# Fitting an antibody to a bacterial DUF4298 protein

A surface that mixes acidic and aromatic side chains poses two problems at once. Its carboxylates need polar partners to compensate for lost water, while its rings need close packing. The largely helical site on this bacterial DUF4298 domain-containing protein presented both to an antibody Fv.

Target sequence: MEQAERIRQMEQRLEKASAATMELSAALDKYLDVQEAIKMLSDYYGSEDWKKDFADDEAGLLPSDLKRGVLSEDGIWNLLSDCQELNVRLREAITKM

Starting Fv: VH: QVQLQESGPGLVKPSETLSLTCTVSGFMNNNQRWHWVRQAPGKGLEWLGVIRASGSAYYNTPFTSRLTISVDTSKNQFSLKLSSVTAADTAVYYCARNTPNYDMHWGQGTLVTVSS VL: EIVLTQSPDFQSVTPKEKVTITCRASQSVRNKLHWYQQKPDQSPKLLIKHALALMSGIPSRFSGSGSGTDFTLTINSLEAEDAATYYCQQSLSPPWTFGQGTKLEIK

Predicted complex (target, then binder):
Amino acid sequence: MEQAERIRQMEQRLEKASAATMELSAALDKYLDVQEAIKMLSDYYGSEDWKKDFADDEAGLLPSDLKRGVLSEDGIWNLLSDCQELNVRLREAITKM
Amino acid sequence: QVQLQESGPGLVKPSETLSLTCTVSGFMNNNQRWHWVRQAPGKGLEWLGVIRASGSAYYNTPFTSRLTISVDTSKNQFSLKLSSVTAADTAVYYCARNTPNYDMHWGQGTLVTVSS
Amino acid sequence: EIVLTQSPDFQSVTPKEKVTITCRASQSVRNKLHWYQQKPDQSPKLLIKHALALMSGIPSRFSGSGSGTDFTLTINSLEAEDAATYYCQQSLSPPWTFGQGTKLEIK
Repeated sequence: MEQAERIRQMEQRLEKASAATMELSAALDKYLDVQEAIKMLSDYYGSEDWKKDFADDEAGLLPSDLKRGVLSEDGIWNLLSDCQELNVRLREAITKM
Repeated sequence: QVQLQESGPGLVKPSETLSLTCTVSGFMNNNQRWHWVRQAPGKGLEWLGVIRASGSAYYNTPFTSRLTISVDTSKNQFSLKLSSVTAADTAVYYCARNTPNYDMHWGQGTLVTVSS
Repeated sequence: EIVLTQSPDFQSVTPKEKVTITCRASQSVRNKLHWYQQKPDQSPKLLIKHALALMSGIPSRFSGSGSGTDFTLTINSLEAEDAATYYCQQSLSPPWTFGQGTKLEIK
């Protein structure tokens, strides 16, 4: 009875920890996979190309069916902010372990 | 470390244009935004506007007809012009700079008095 | 426009007491809420950014909490040097807005 209950509790902890570890590992892989894209977005934002594309969008010169969320004032800015905040959080999580 | 310094006349006559310059001790680049904030004596902080990567500014609603913010990256400066001033525009004016993760730096402020 | 309403407007406090200042936003600002301290004749000083993150060099007696619309700045054991005016500020969307301020004085 006591032995079986101890084993059940440890199995539940193993299952919960294993699932959380797997989910974080998969999410981290996806985040690492987009680092080059984030760099390219960072270099593009506010560049001469970006300014021209932004101005052409404001003037109505771009194709109407083109997705252009990257030409908003805040789209890339908000992503960069979220990434920088997440990177700090990751560093702090490791320090606490 | 980035430092910001406001400069301009401390006294402006009513109906004239208030003009200030903020000099940034460092490289102005694509991922920075430059703000003006003011504080009337004994009052709270009032955000005036920001100039962004597009080169366009967003002005707080009461100021859309009177305020111009501009930037000169070759001089590491951005500026404020507020037209048709009255005594209500007497305030300490602050410039500020931020980057995406809310990395804010403030100037020390300059008092502008509107008086005859 | 996102209105930030602080409470209280003014508080006279005794050293070593716990002080709580609240900021309520008229709509969600997520975690884009920041706390400033301002002493007479000085620039605003950033204490806490993104609701929770204590800035480097700020004493650990300061802490922030909340998200969305309801935020709190706490000073756990007030020191005399903490007499100042405190402002919340949102950066979610232009126009950026400040709360009206909370003035703390020492009894």

All structures and outcomes here were predictions, with no binding measurements behind them. H: and L: mark the antibody's heavy and light chains, and unprefixed residues belong to the target. Numbering is sequential along each chain. Each mutant was compared with its parent, the best design up to that point.

## H:alanine 53 to arginine and H:proline 100 to valine

This double mutant scored far below the parent. H:Ala53 had rested against Tyr45, while H:Pro100 had nestled among Trp77, Leu80 and Ser81, its backbone hydrogen-bonded to Ser81. The mutant could not be placed reliably on the target, and this result alone could not separate the two replacements.

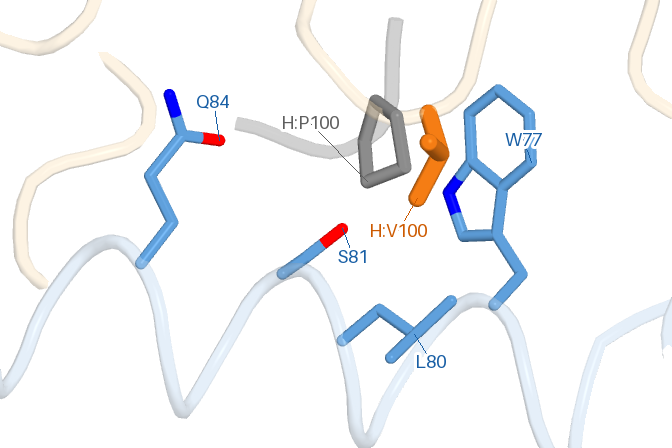
H:proline 100 to valine, with the old side chain gray, the new one orange, and target residues Trp77, Leu80, Ser81 and Gln84 blue. Here and below, any dashes link polar atoms that lie close in one sampled model; the text follows the consensus of the predictions, so the two can differ.

## H:proline 100 to valine

On its own, valine was predicted to be damaging. Its contacts were uncertain, but valine is also nonpolar, so the loss may have reflected proline's ring shape or its restraint of the CDR-H3 backbone. The double mutant had fared worse, suggesting that H:Arg53 added a penalty there.

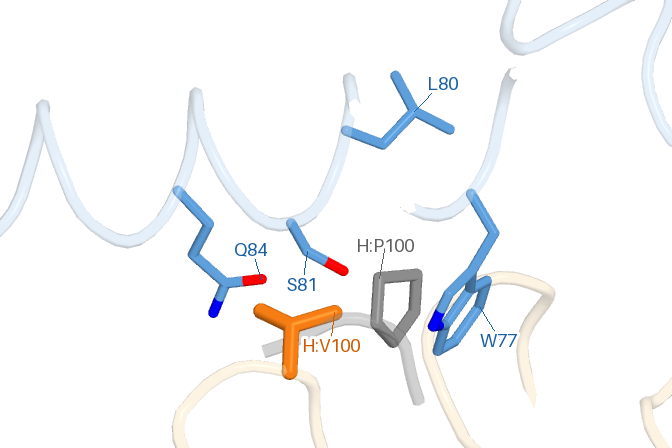
H:proline 100 to valine beside Trp77, Leu80, Ser81 and Gln84.

## H:threonine 99 to isoleucine

The predicted effect of isoleucine was strongly negative. H:Thr99 had only grazed Trp77, and the mutant had no dependable binding geometry, so contacts did not explain the drop. The threonine may have helped shape its own loop.

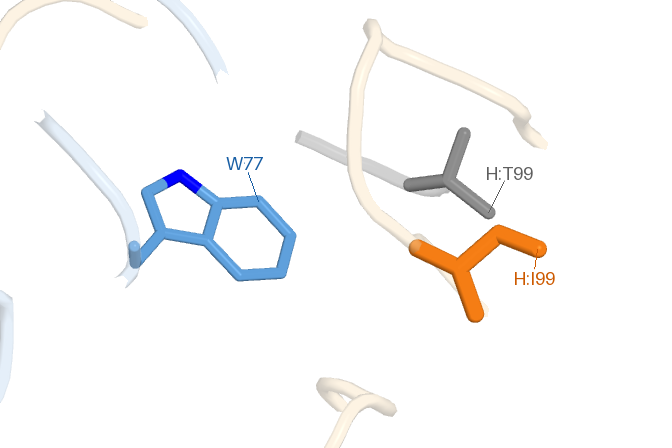
H:threonine 99 to isoleucine near Trp77.

## H:proline 100 to tyrosine

Tyrosine came out far behind in the prediction. No trustworthy complex emerged, but its large ring may have crowded the space where proline had met Trp77, Leu80 and Ser81. Like valine, it also lacked proline's backbone restraint.

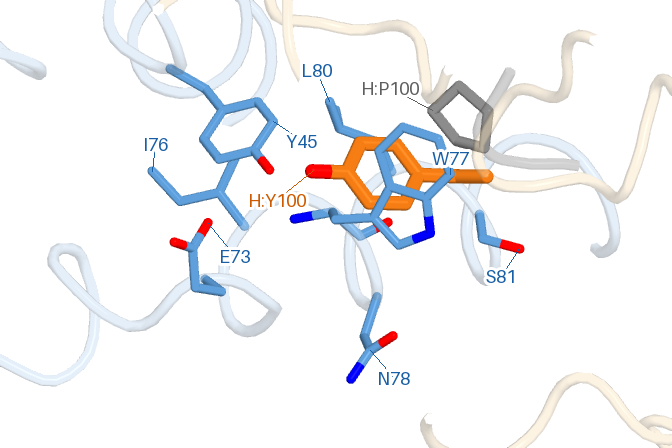
H:proline 100 to tyrosine, overlaid on the parent's pose near Tyr45, Trp77, Leu80 and Ser81.

## H:arginine 52 to tryptophan

Tryptophan was predicted to be tolerated, scoring about level with the parent. It still leaned on Glu73 but could not keep arginine's salt bridge. Elsewhere, H:Ala53 gained contact with Trp50 and L:Lys32 hydrogen-bonded to Ser81, while H:Asn98 lost contact with Trp77. These shifts may have balanced out, and the replacement was not kept.

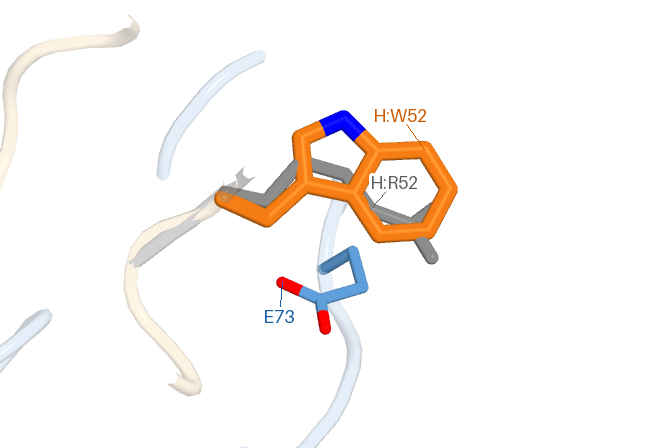
H:arginine 52 to tryptophan beside Glu73.

## H:proline 100 to asparagine

The asparagine mutant scored below the parent, and its placement was unresolved. A flexible, polar residue was probably a poor substitute for proline against Trp77 and Leu80. Branched, aromatic and polar replacements had now all fallen short, which pointed to proline's particular geometry.

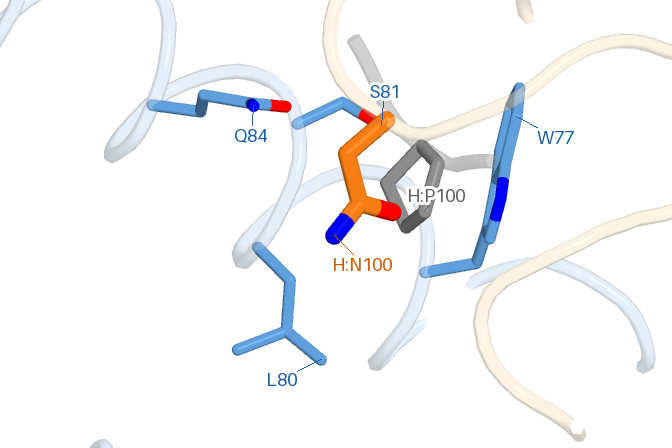
H:proline 100 to asparagine beside Trp77, Leu80, Ser81 and Gln84.

## H:arginine 33 to tyrosine

This CDR-H1 replacement was predicted to be severely damaging. H:Arg33 had formed a salt bridge with Asp74, hydrogen-bonded to Tyr45 and the Glu73 backbone, and lain against Trp77. Tyrosine's contacts could not be trusted, but a neutral ring was unlikely to reproduce that network.

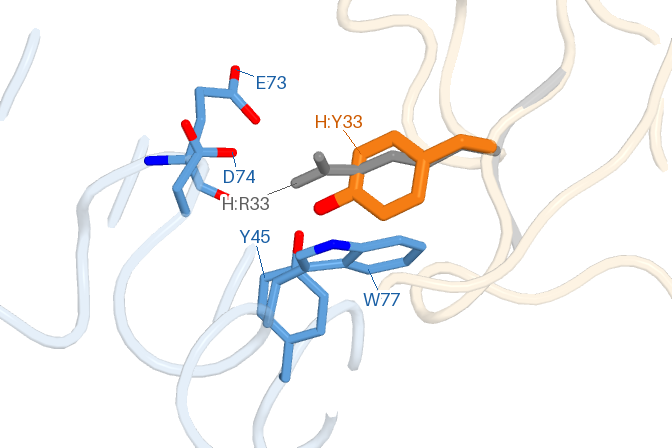
H:arginine 33 to tyrosine, overlaid on the parent's pose with Tyr45, Glu73, Asp74 and Trp77.

## H:serine 56 to lysine and H:asparagine 98 to alanine

Together, these replacements came out far behind in the prediction. H:Ser56 had hydrogen-bonded to Glu73, and H:Asn98 had touched Trp77. Lysine may have been too long for the serine's role, or alanine may have unsettled CDR-H3. Neither was tested alone, and no reliable structure helped decide.

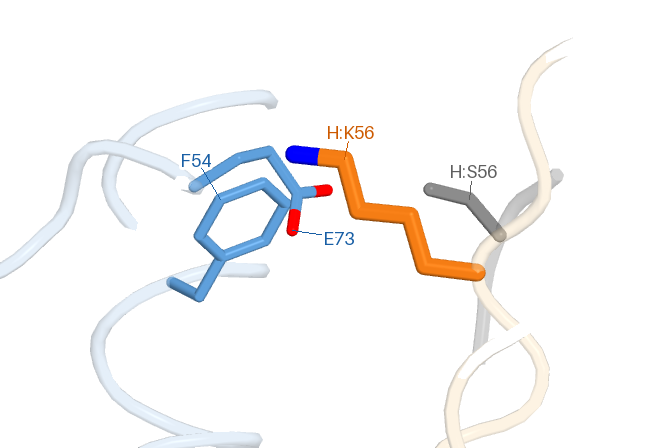
H:serine 56 to lysine, overlaid on the parent's pose near Phe54 and Glu73.

## H:asparagine 101 to lysine

Lysine had a strongly negative predicted effect. H:Asn101 had sat against Gln84 and Glu85, so a positive charge might have seemed suitable. Yet no convincing bound arrangement emerged. A nearby acid generally repays the cost of burying a charge only if the two groups can meet.

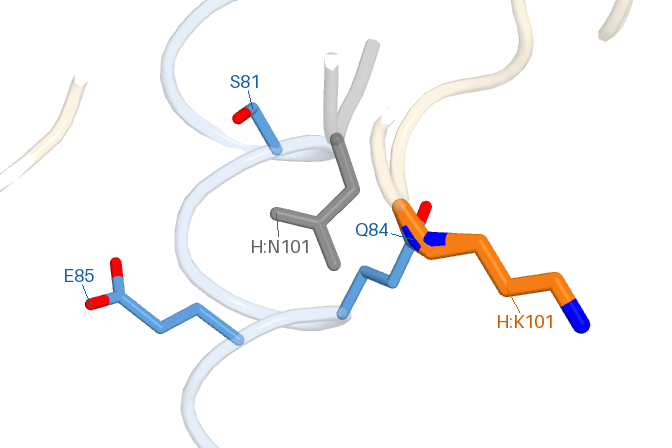
H:asparagine 101 to lysine beside Ser81, Gln84 and Glu85.

## H:asparagine 101 to arginine

Arginine also scored far below the parent. Whether it retained the contacts with Gln84 and Glu85 was unclear. Taken with lysine, it suggested that long, positively charged side chains did not suit this position.

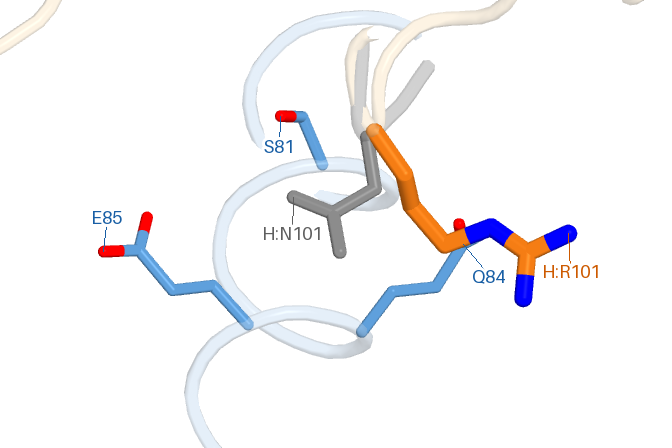
H:asparagine 101 to arginine, overlaid on the parent's pose with Ser81, Gln84 and Glu85.

## H:arginine 33 to glutamine and H:serine 54 to glycine

The pair was predicted to be highly damaging, leaving the complex poorly defined. Glutamine removed the charge that had paired with Asp74. Glycine removed a side chain that had touched Trp50 and Phe54 and hydrogen-bonded to Glu73. Either loss, or both, could have been responsible.

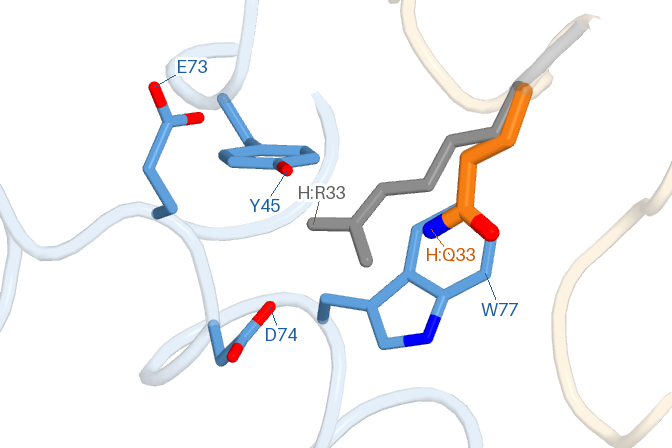
H:arginine 33 to glutamine, overlaid on the parent's pose with Tyr45, Glu73, Asp74 and Trp77.

## H:arginine 33 to phenylalanine

Phenylalanine fell far behind in the prediction. Its position was uncertain, but its side chain could supply neither the salt bridge to Asp74 nor arginine's hydrogen bonds. As with tyrosine, an aromatic neighbor for Trp77 was apparently insufficient.

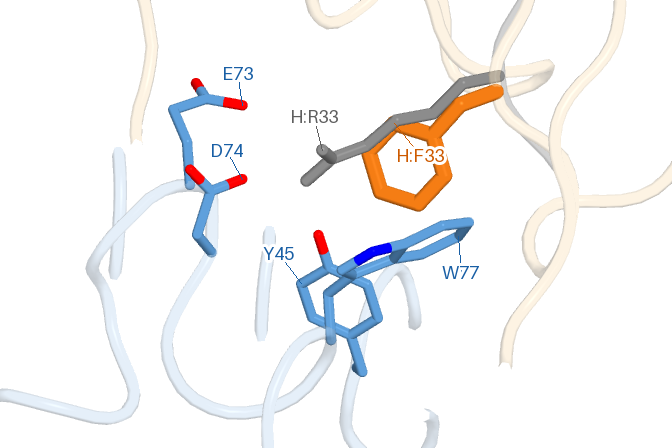
H:arginine 33 to phenylalanine among Tyr45, Glu73, Asp74 and Trp77.

## H:threonine 99 to asparagine

This mutant scored far below the parent and gave no credible complex. Threonine's faint contact with Trp77 again explained little. Isoleucine had preserved its branching and asparagine its polarity, so perhaps the loop needed both.

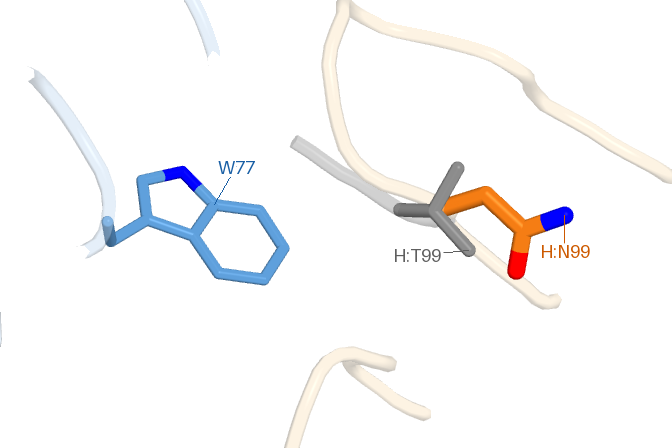
H:threonine 99 to asparagine, overlaid on the parent's pose near Trp77.

## L:asparagine 31 to serine

Serine in CDR-L1 was predicted to be strongly advantageous, and this mutant became the parent. L:Asn31 had hydrogen-bonded to Glu85, whereas L:Ser31 packed against that residue and bonded to it through its own backbone.

The neighbors joined in. L:Arg30 gained packing and a salt bridge with Glu85, and L:Lys32 gained a hydrogen bond to the Ser81 backbone. The shorter side chain may have let this basic loop settle closer to the acidic helix. That apparently outweighed the loss of packing between H:Asn98 and Trp77, and between H:Pro100 and Ser81.

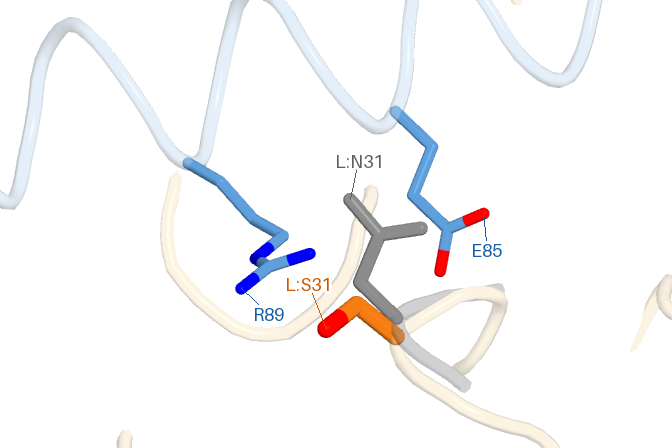
L:asparagine 31 to serine near Glu85 and Arg89, with the old binder overlaid on the new pose.

## H:asparagine 31 to histidine

Histidine came out ahead of the new parent in the prediction and was carried forward. H:Asn31 had simply touched Tyr45. H:His31 packed against both Ser42 and Tyr45 and hydrogen-bonded to their backbone. Its ring probably helped by combining a broad face with polar nitrogens.

H:Pro100 also regained its packing against Ser81, although H:Arg52 lost its salt bridge with Glu73 and H:Ser54 lost contact with Phe54.

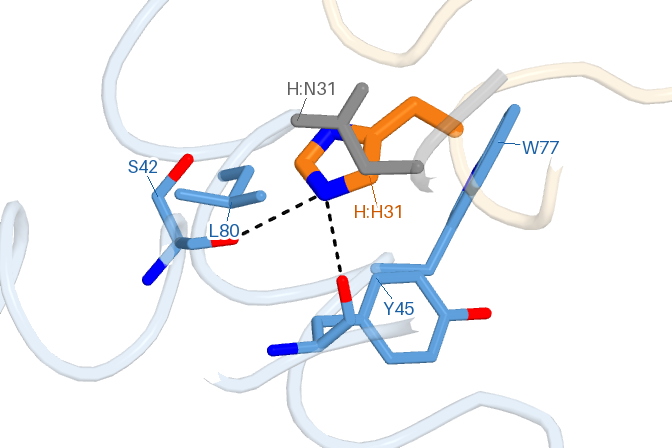
H:asparagine 31 to histidine with Ser42, Tyr45, Trp77 and Leu80.

## H:asparagine 30 to tyrosine and H:asparagine 101 to phenylalanine

The predicted effect of this pair was positive, and both replacements were kept. H:Tyr30 retained asparagine's contacts with Tyr45 and Gly46 and extended to Trp50 and Lys51. H:Asn101 had touched only Gln84 in this parent, whereas H:Phe101 also reached Leu80.

Both rings plausibly covered more nonpolar surface, though neither could be credited alone. The accommodation of phenylalanine suggested that charge or shape, more than bulk, had troubled lysine and arginine there, although those had been tested in an earlier parent.

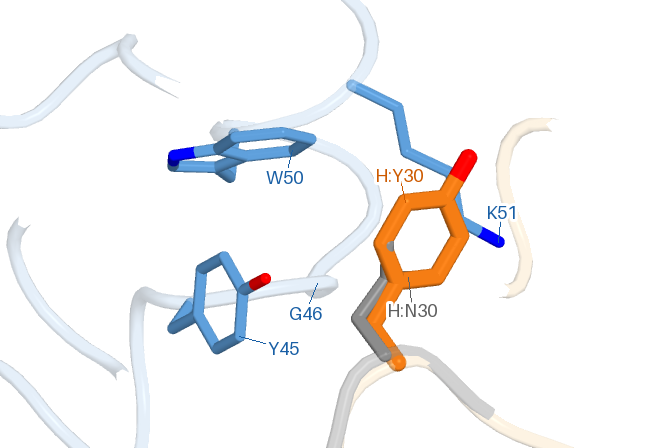
H:asparagine 30 to tyrosine with Tyr45, Gly46, Trp50 and Lys51.

## The resulting design

The best design combined L:Ser31, H:His31, H:Tyr30 and H:Phe101. It scored far above the start, and its interface was predicted with confidence.

Final Fv: VH: QVQLQESGPGLVKPSETLSLTCTVSGFMNYHQRWHWVRQAPGKGLEWLGVIRASGSAYYNTPFTSRLTISVDTSKNQFSLKLSSVTAADTAVYYCARNTPFYDMHWGQGTLVTVSS VL: EIVLTQSPDFQSVTPKEKVTITCRASQSVRSKLHWYQQKPDQSPKLLIKHALALMSGIPSRFSGSGSGTDFTLTINSLEAEDAATYYCQQSLSPPWTFGQGTKLEIK

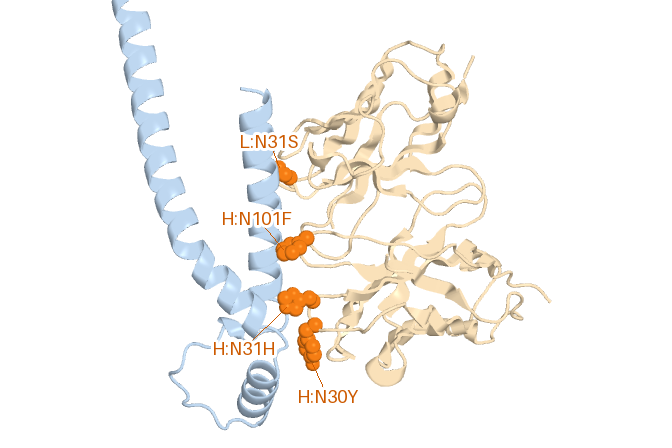
The final complex, with the target pale blue, the binder pale orange and side chains that differ from the start as orange spheres.

## What this target wanted from a binder

At the center, the predictions favored H:Arg33, whose charged side chain linked Asp74, Glu73 and Trp77, and compact H:Pro100 against Trp77, Leu80 and Ser81. They also favored keeping H:Thr99, despite its minimal contact. Nearby, H:Ser54 supplied a hydrogen bond to Glu73, while H:Arg52 could give way to tryptophan in the starting design.

Around that center, rings were preferred: polar H:His31 beside Ser42 and Tyr45 and, as a pair, H:Tyr30 toward Trp50 and H:Phe101 toward Leu80. On the light chain, the favored arrangement was a small L:Ser31 between basic L:Arg30 and L:Lys32, both of which paired with Asp82 and Glu85 in the final model.

The predictions argued against neutral replacements for H:Arg33, changes to H:Thr99 or H:Pro100, and long cations in place of H:Asn101. Even on this acidic surface, positive charge appeared useful only where the loop could position it.